An arginine on a loop of the target, a bacterial CBS domain-containing protein, offers a binder both backbone hydrogen bonds and a long, charged side chain. The site also takes in a short strand, a helix and a loop bearing histidine and phenylalanine. The binder is an 88-residue minibinder. Nothing here was measured: all structures and binding outcomes are computed predictions.

Target sequence: MLHIRDIMTTRVATVSMDDRLSVIKEIFEQAHFRHLLVLEEEELVGVISDRDLFRAISPYLDSEAEMSRDTETLNRRAHQIMSRHPITIAPQLTVREGVKLMLEKNVSCLPVLENGALVGIISWKDLLRAALDSDAF

Starting binder: EKERGIAEIQPAESDGELFAIVRVYDLNNKFVYHGVVGGLEPGSTSTKTVKLTDVDNPKKTVYADDLIIDRTDPTVTRYTAPVVLKKQ

Here is the predicted structure of the unmutated complex.
Amino acid sequence: MLHIRDIMTTRVATVSMDDRLSVIKEIFEQAHFRHLLVLEEEELVGVISDRDLFRAISPYLDSEAEMSRDTETLNRRAHQIMSRHPITIAPQLTVREGVKLMLEKNVSCLPVLENGALVGIISWKDLLRAALDSDAF
Amino acid sequence: EKERGIAEIQPAESDGELFAIVRVYDLNNKFVYHGVVGGLEPGSTSTKTVKLTDVDNPKKTVYADDLIIDRTDPTVTRYTAPVVLKKQ
Repeated sequence: MLHIRDIMTTRVATVSMDDRLSVIKEIFEQAHFRHLLVLEEEELVGVISDRDLFRAISPYLDSEAEMSRDTETLNRRAHQIMSRHPITIAPQLTVREGVKLMLEKNVSCLPVLENGALVGIISWKDLLRAALDSDAF
Repeated sequence: EKERGIAEIQPAESDGELFAIVRVYDLNNKFVYHGVVGGLEPGSTSTKTVKLTDVDNPKKTVYADDLIIDRTDPTVTRYTAPVVLKKQ
């Protein structure tokens, strides 16, 4: 029986509450992330999706129509756009329980906490990779 | 032109792709540059030239030559190293 700890990503990309959106934009552009975890002094306090970022920054960035007011949207901070109180999961739960939680809460990733500490993240792609590796086909 | 700083390096991974988030602080501990570097190998060290962007001016870039990205200890989530920065 597979558990969350068996398939989760353990080297999780994180940012701090005061990181500017310019940092976050670069991470999403270069590493193909869909979600970043926001920490305050090692405590998970929020999540930012690439959709959250695109909603918060100017659509004219990196275009011929870009003006200084468009680049100022990049000076906003992680805490100003993050979703607080993210849905999380414990590493000892089963993959089935993780899938159920994703569906019930309509989320595509789950930070994994153990005794209050961030230990990983699990996404749709992690679930698909586990299915592929299991020779289920 | 060259300037000195301290790089905070955060090794990270997504979808089998290995990279690191780099945050650079000046000698007064002010956060001044950031960047992301990829093309890393699991369990090893790499020496990289990293493009860094000014936190206050997204159009201004500098480079950290010979930055060592160390992934040999999987329990290390962040570490620091001195860095020398150059304009392109």

Initially, binder E13 pairs with the backbone of that arginine, target R11. Binder F19 lies against target A13, A31 and F33, while binder I21, F31, H34 and V36 cover the target helix from S22 to Q30. Each mutant is built on the baseline, the best design so far, and compared with it.

Q10I, in the binder's first strand, ranks far better and becomes the baseline. Glutamine hydrogen-bonds to target T14, whereas isoleucine only grazes target V12 and T14, so the local contacts do not explain the gain. A shift in fit may contribute: binder A12 now meets target F33, and binder S14 and T53 hydrogen-bond to the target's H32 backbone and E26, respectively.

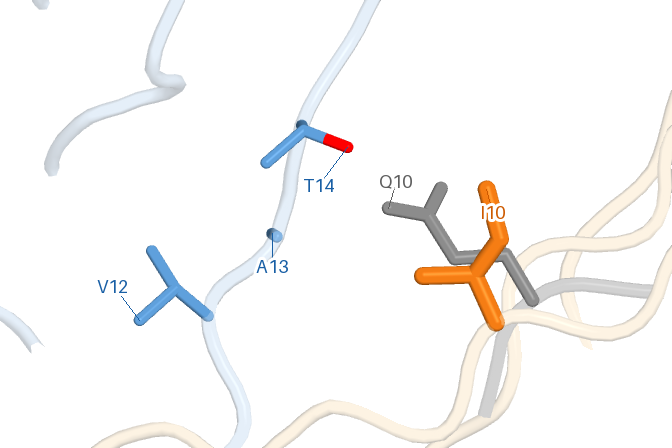
Q10I near target V12, A13 and T14, with the old side chain gray, the new one orange and target residues blue. Dashes in these pictures mark polar contacts in a single prediction; the text follows the consensus of the predictions, so the two can differ.

K2E/F19L/H34F is a poorer predicted binder. Position 2 makes no lasting contact either way, and binder F34 keeps histidine's packing against target V23 and E26. The smaller L19 retains target F33 but loses A31, and binder I21 parts from target I27. Reduced nonpolar coverage is a plausible cause, although no change is isolated.

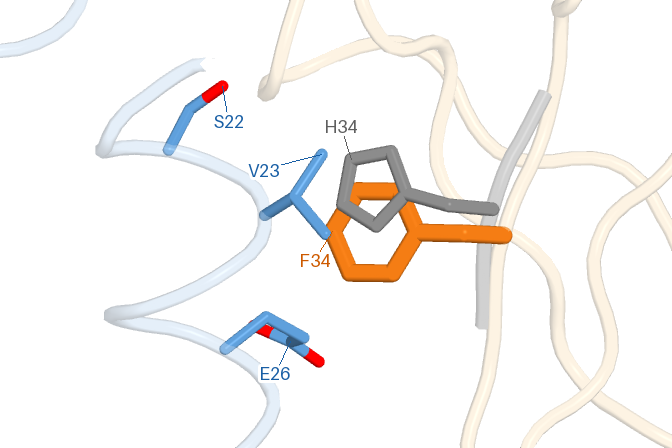
H34F with target S22, V23 and E26.

S14P/F19Y/H34Y scores below the baseline. Proline, lacking both a hydroxyl and an amide hydrogen, loses serine's bond to the target H32 backbone. Binder Y19 touches target A31 but no longer F33, while binder Y34 adds a bond to the target S22 backbone. The losses along the target loop may outweigh the gains, which include a salt bridge from binder E13 to target R11.

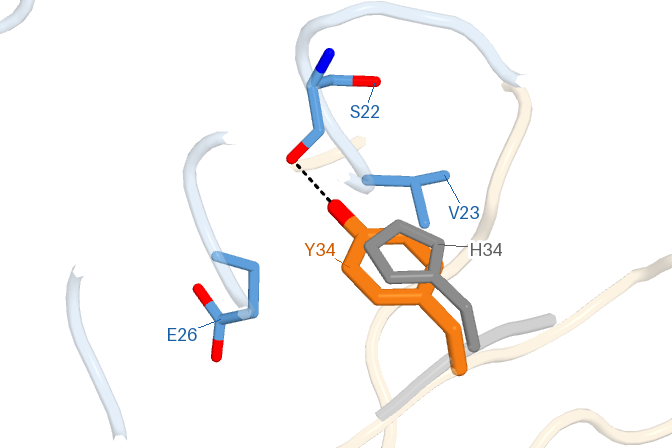
H34Y beside target S22, V23 and E26.

I10Q/P11F/H34Y is a better predicted binder, and all three changes are carried forward. The restored glutamine hydrogen-bonds to both the side chain and backbone of target T14. Binder F11 offers target R11 a broader surface than proline, and binder Y34 extends the packing on target V23 and E26 to S22. Any of these could contribute.

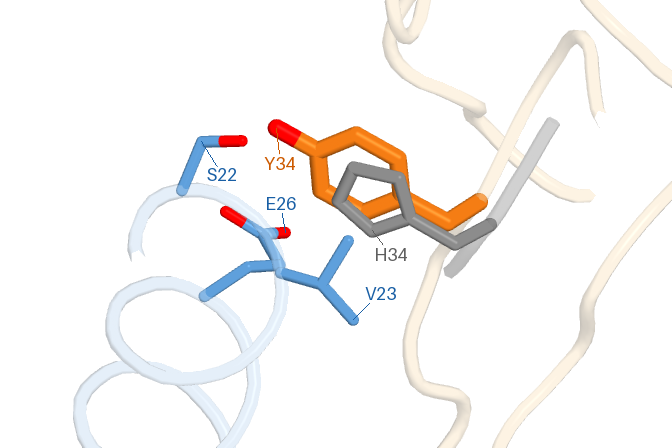
H34Y and target helix residues S22, V23 and E26.

Q10H/V36E/R78Y ranks far worse. The complex cannot be modelled reliably, so only the old contacts can be interpreted. Binder Q10 and R78, both hydrogen-bond partners of target T14, are replaced together. Binder V36 rests on target E26, I27 and Q30, where a glutamate would probably face repulsion from E26.

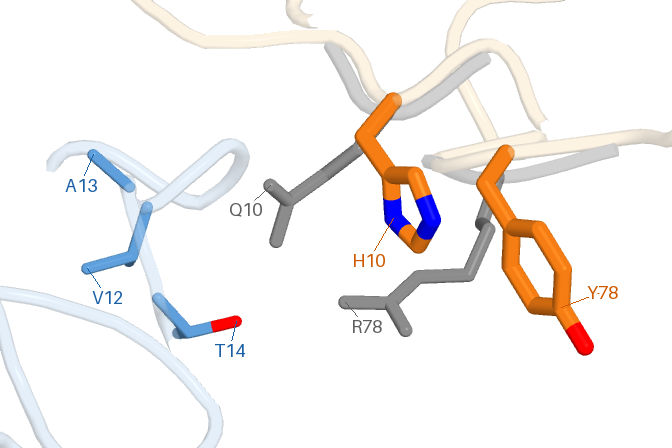
Q10H/R78Y laid onto the earlier design's pose, with target V12, A13 and T14.

With K59R, the ranking is essentially unchanged, and lysine stays. Either side chain reaches from a binder loop to form a salt bridge with target E66, suggesting that the two positive groups are interchangeable here.

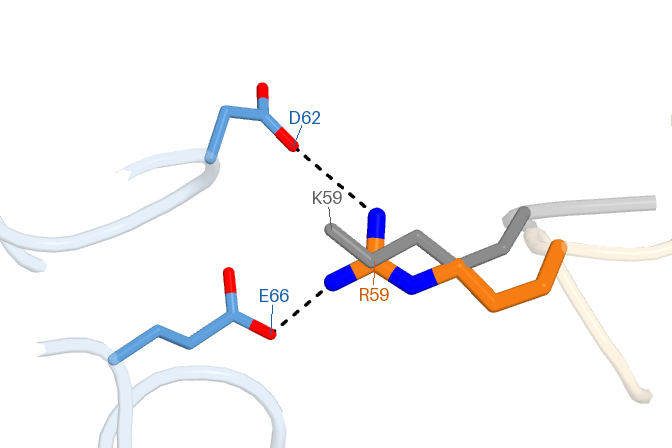
K59R with target D62 and E66.

F31Y/V76E scores below the baseline. Binder F31 lies against target V23, but tyrosine only brushes V23 and D19, and the salt bridge from binder R23 to target D19 disappears. Binder position 76 keeps its backbone hydrogen bond to target R11. The added hydroxyl may suit the nonpolar contact poorly, though a cost from the glutamate cannot be excluded.

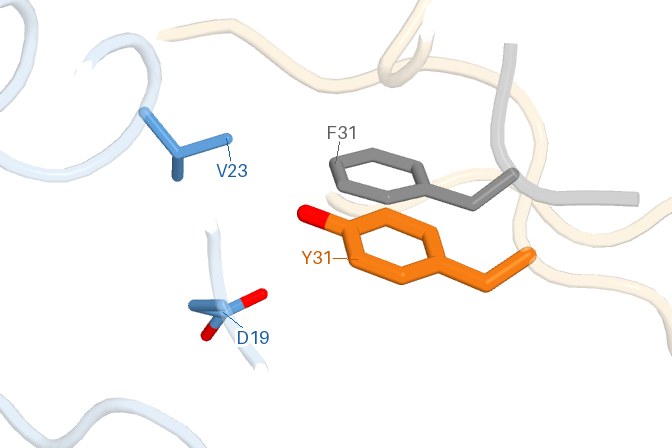
F31Y near target D19 and V23.

F19Y/R71S ranks better and becomes the baseline. In the binder's second strand, tyrosine preserves the ring's packing on target A31 and F33 and adds hydrogen bonds to the backbone and side chain of target H32. Binder loop position 71 goes from no stable contact to a glancing one with target R11. The tyrosine seems the likelier contributor, but it is not tested alone. It lacks these bonds in the earlier mutant containing P14, so its value may depend on its neighbours.

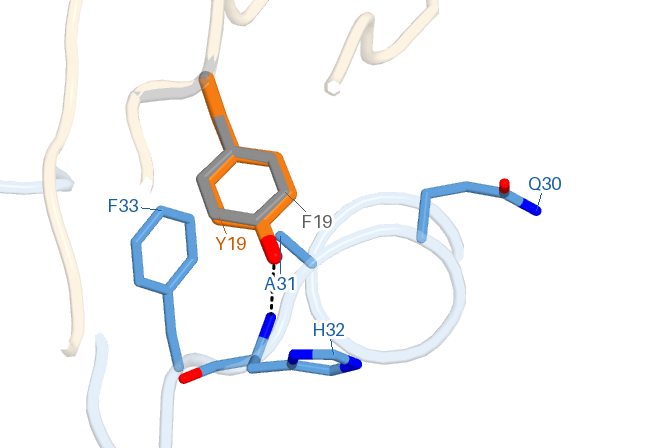
F19Y with target Q30, A31, H32 and F33.

F31A/D56A gives a poorer predicted binder. Shortening these two loop side chains removes the packing of binder F31 on target V23 and the salt bridge from binder D56 to target R20. Binder V55 picks up target V23 but loses its backbone bond to R20. The nonpolar and electrostatic costs cannot be separated here.

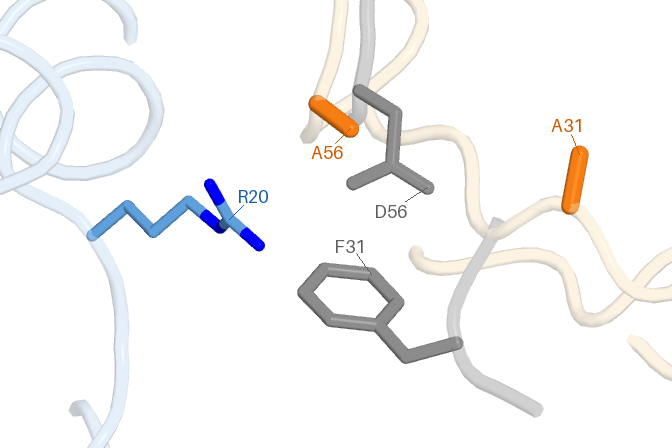
F31A/D56A with target R20, the old binder laid onto the new pose.

Y19L/I21V scores far below the baseline. Leucine keeps only target A31, giving up the F33 packing and both bonds to H32, and binder S14 also loses its bond to that histidine. Binder V21 still reaches target I27. The contacts thus point mainly to position 19, consistent with the earlier decline of a mutant carrying leucine there.

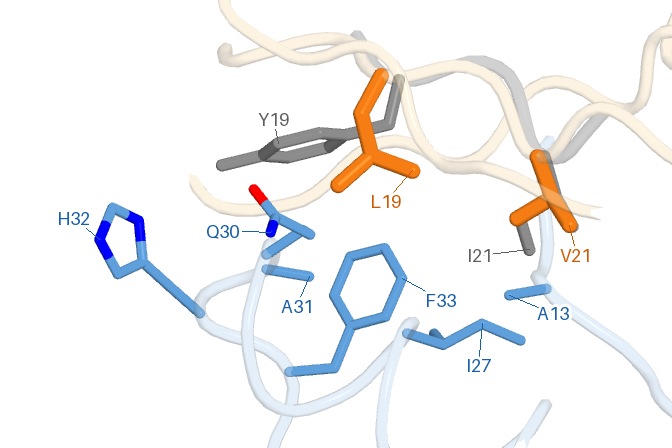
Y19L/I21V among target A13, I27, A31, H32 and F33.

A12Y/I21H/P74K ranks worse. Binder Y12 keeps alanine's contacts with target A13 and F33, reaches I27 and bonds to the T14 backbone. Binder H21 still meets target I27, and position 74 remains marginal to target R11. However, binder S14 and R78 lose their bonds to target H32 and T14, respectively. The bulky tyrosine may disturb the fit, or polar histidine may be a poor partner for a nonpolar surface.

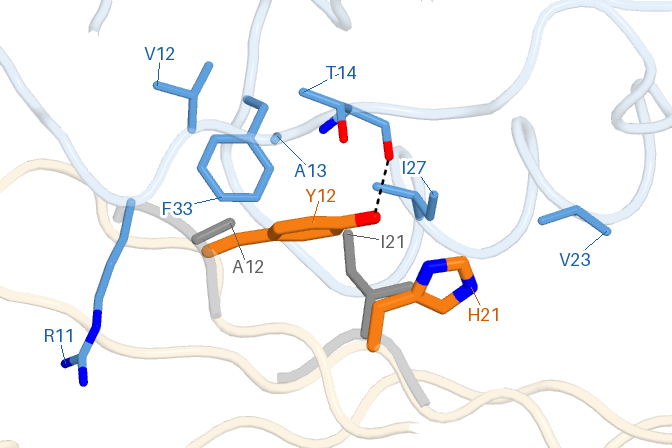
A12Y/I21H with target residues including A13, T14, I27 and F33.

F31I alone is a poorer predicted binder. Isoleucine fails to maintain the contact with target V23, and a new bond from binder R23 to the target T14 backbone does not make up the difference. Together with the alanine and tyrosine mutants, this suggests a preference for phenylalanine's reach and wholly nonpolar ring.

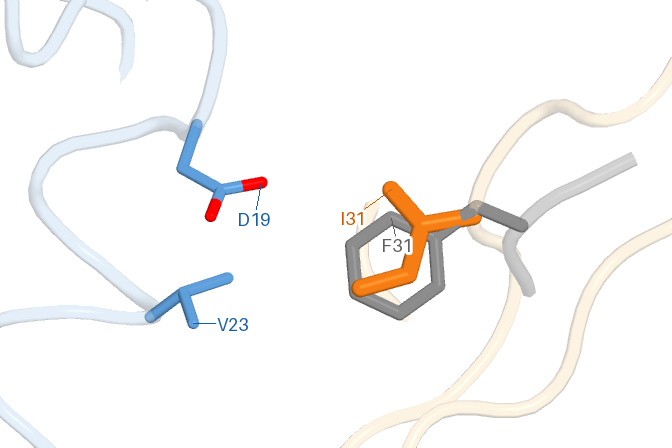
F31I beside target D19 and V23.

A81R scores about level with the baseline and is not retained. Neither side chain at this position in the binder's seventh strand engages the target, which probably explains why the added charge matters little.

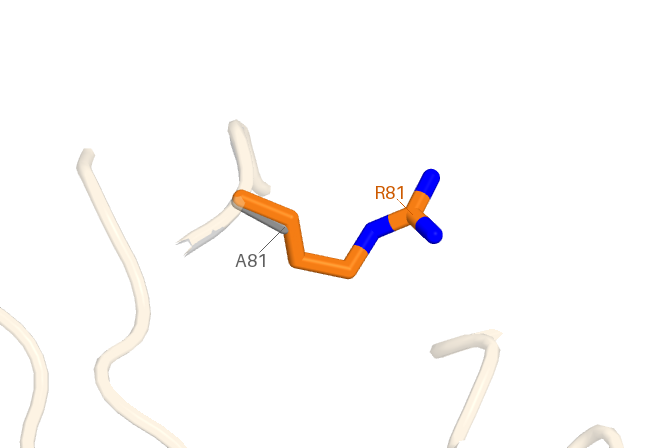
A81R, with no target residue near enough to be drawn.

S14G ranks about the same, so serine remains. Glycine gives up the bond to the target H32 backbone and most of the contact with F33, while binder I21 gains target A13. Serine's contacts therefore appear dispensable, and their loss alone is unlikely to explain the earlier declines.

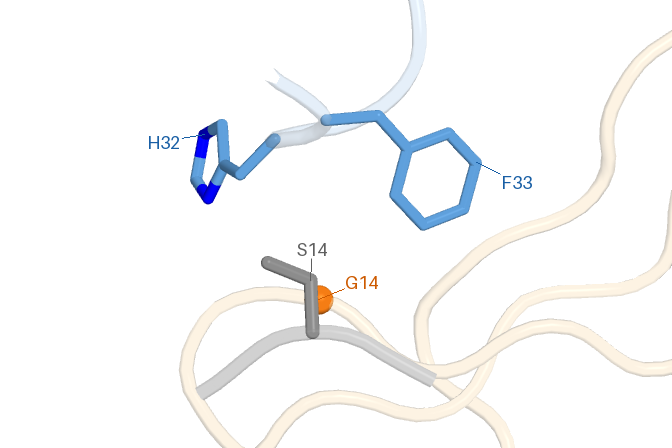
S14G with target H32 and F33.

L18R/V36S is a far poorer predicted binder. Where valine covers target E26, I27 and Q30, the small, polar serine scarcely reaches Q30. Binder R18 touches target R11 more than leucine does but brings like charges together, and binder D73 and V76 lose their backbone bonds to R11 as P74 gains one. Both repulsion and lost helix packing may contribute.

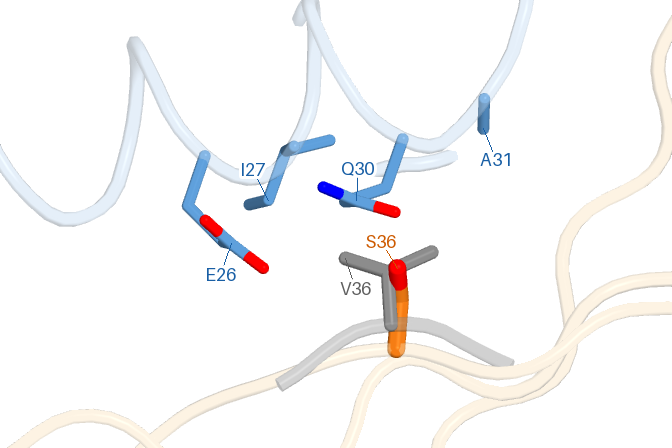
V36S near target E26, I27, Q30 and A31.

V32L leaves the ranking much as it is and is not adopted. Although it shares the binder's third strand with Y34 and V36, this position makes no persistent target contact as either valine or leucine.

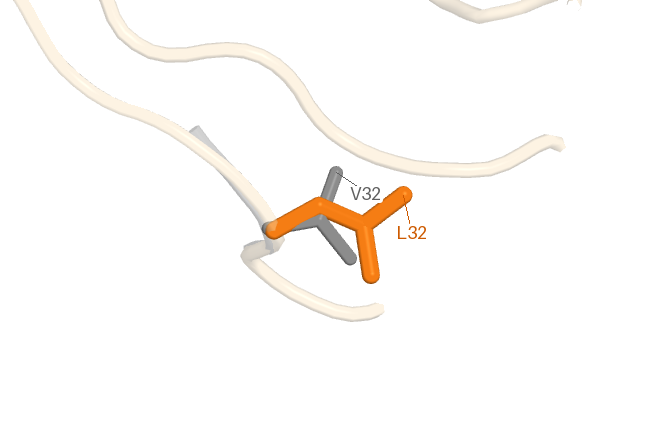
V32L, with no target residue within drawing range.

The best design overall carries P11F/F19Y/H34Y/R71S, with position 10 back at glutamine. It ranks far better than the start, and its interface is predicted with confidence.

Final binder: EKERGIAEIQFAESDGELYAIVRVYDLNNKFVYYGVVGGLEPGSTSTKTVKLTDVDNPKKTVYADDLIIDSTDPTVTRYTAPVVLKKQ

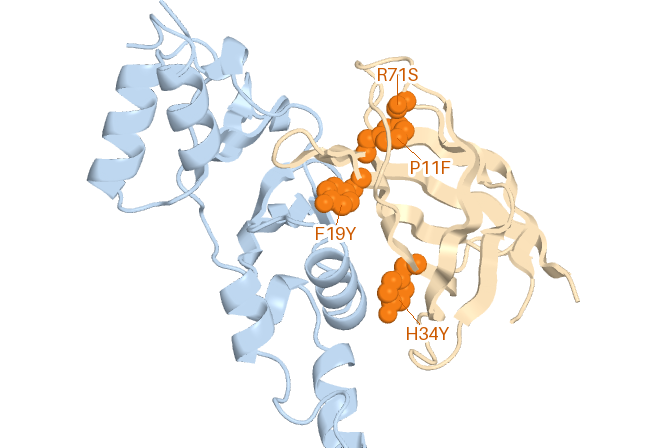
The final complex, with the target pale blue, the binder pale orange and side chains that differ from the start as orange spheres.

The predictions favor a binder that covers the target helix and the following loop with aromatic and aliphatic side chains. At binder position 19, tyrosine combines packing on target A31 and F33 with hydrogen bonds to H32. Phenylalanine is preferred at binder position 31, against target V23. Binder I21, Y34 and V36 complete the helix contact, although their support comes from combined changes.

Around this core, the favored design holds target R11 through binder F11, E13 and the backbones of D73 and V76. Binder Q10 and R78 hydrogen-bond to target T14, though isoleucine at position 10 ranks far better in the starting background. Binder D15, R23, D56 and K59 supply opposite charges to target K125, D19, R20 and E66, respectively, with arginine serving equally at 59. Binder positions 32 and 81 tolerate the changes tried, as 14 does glycine. The predictions argue against leucine at binder position 19, replacing the phenylalanine at 31, polar or acidic residues at 36, a bulky 12 combined with a polar 21, and added positive charge beside target R11.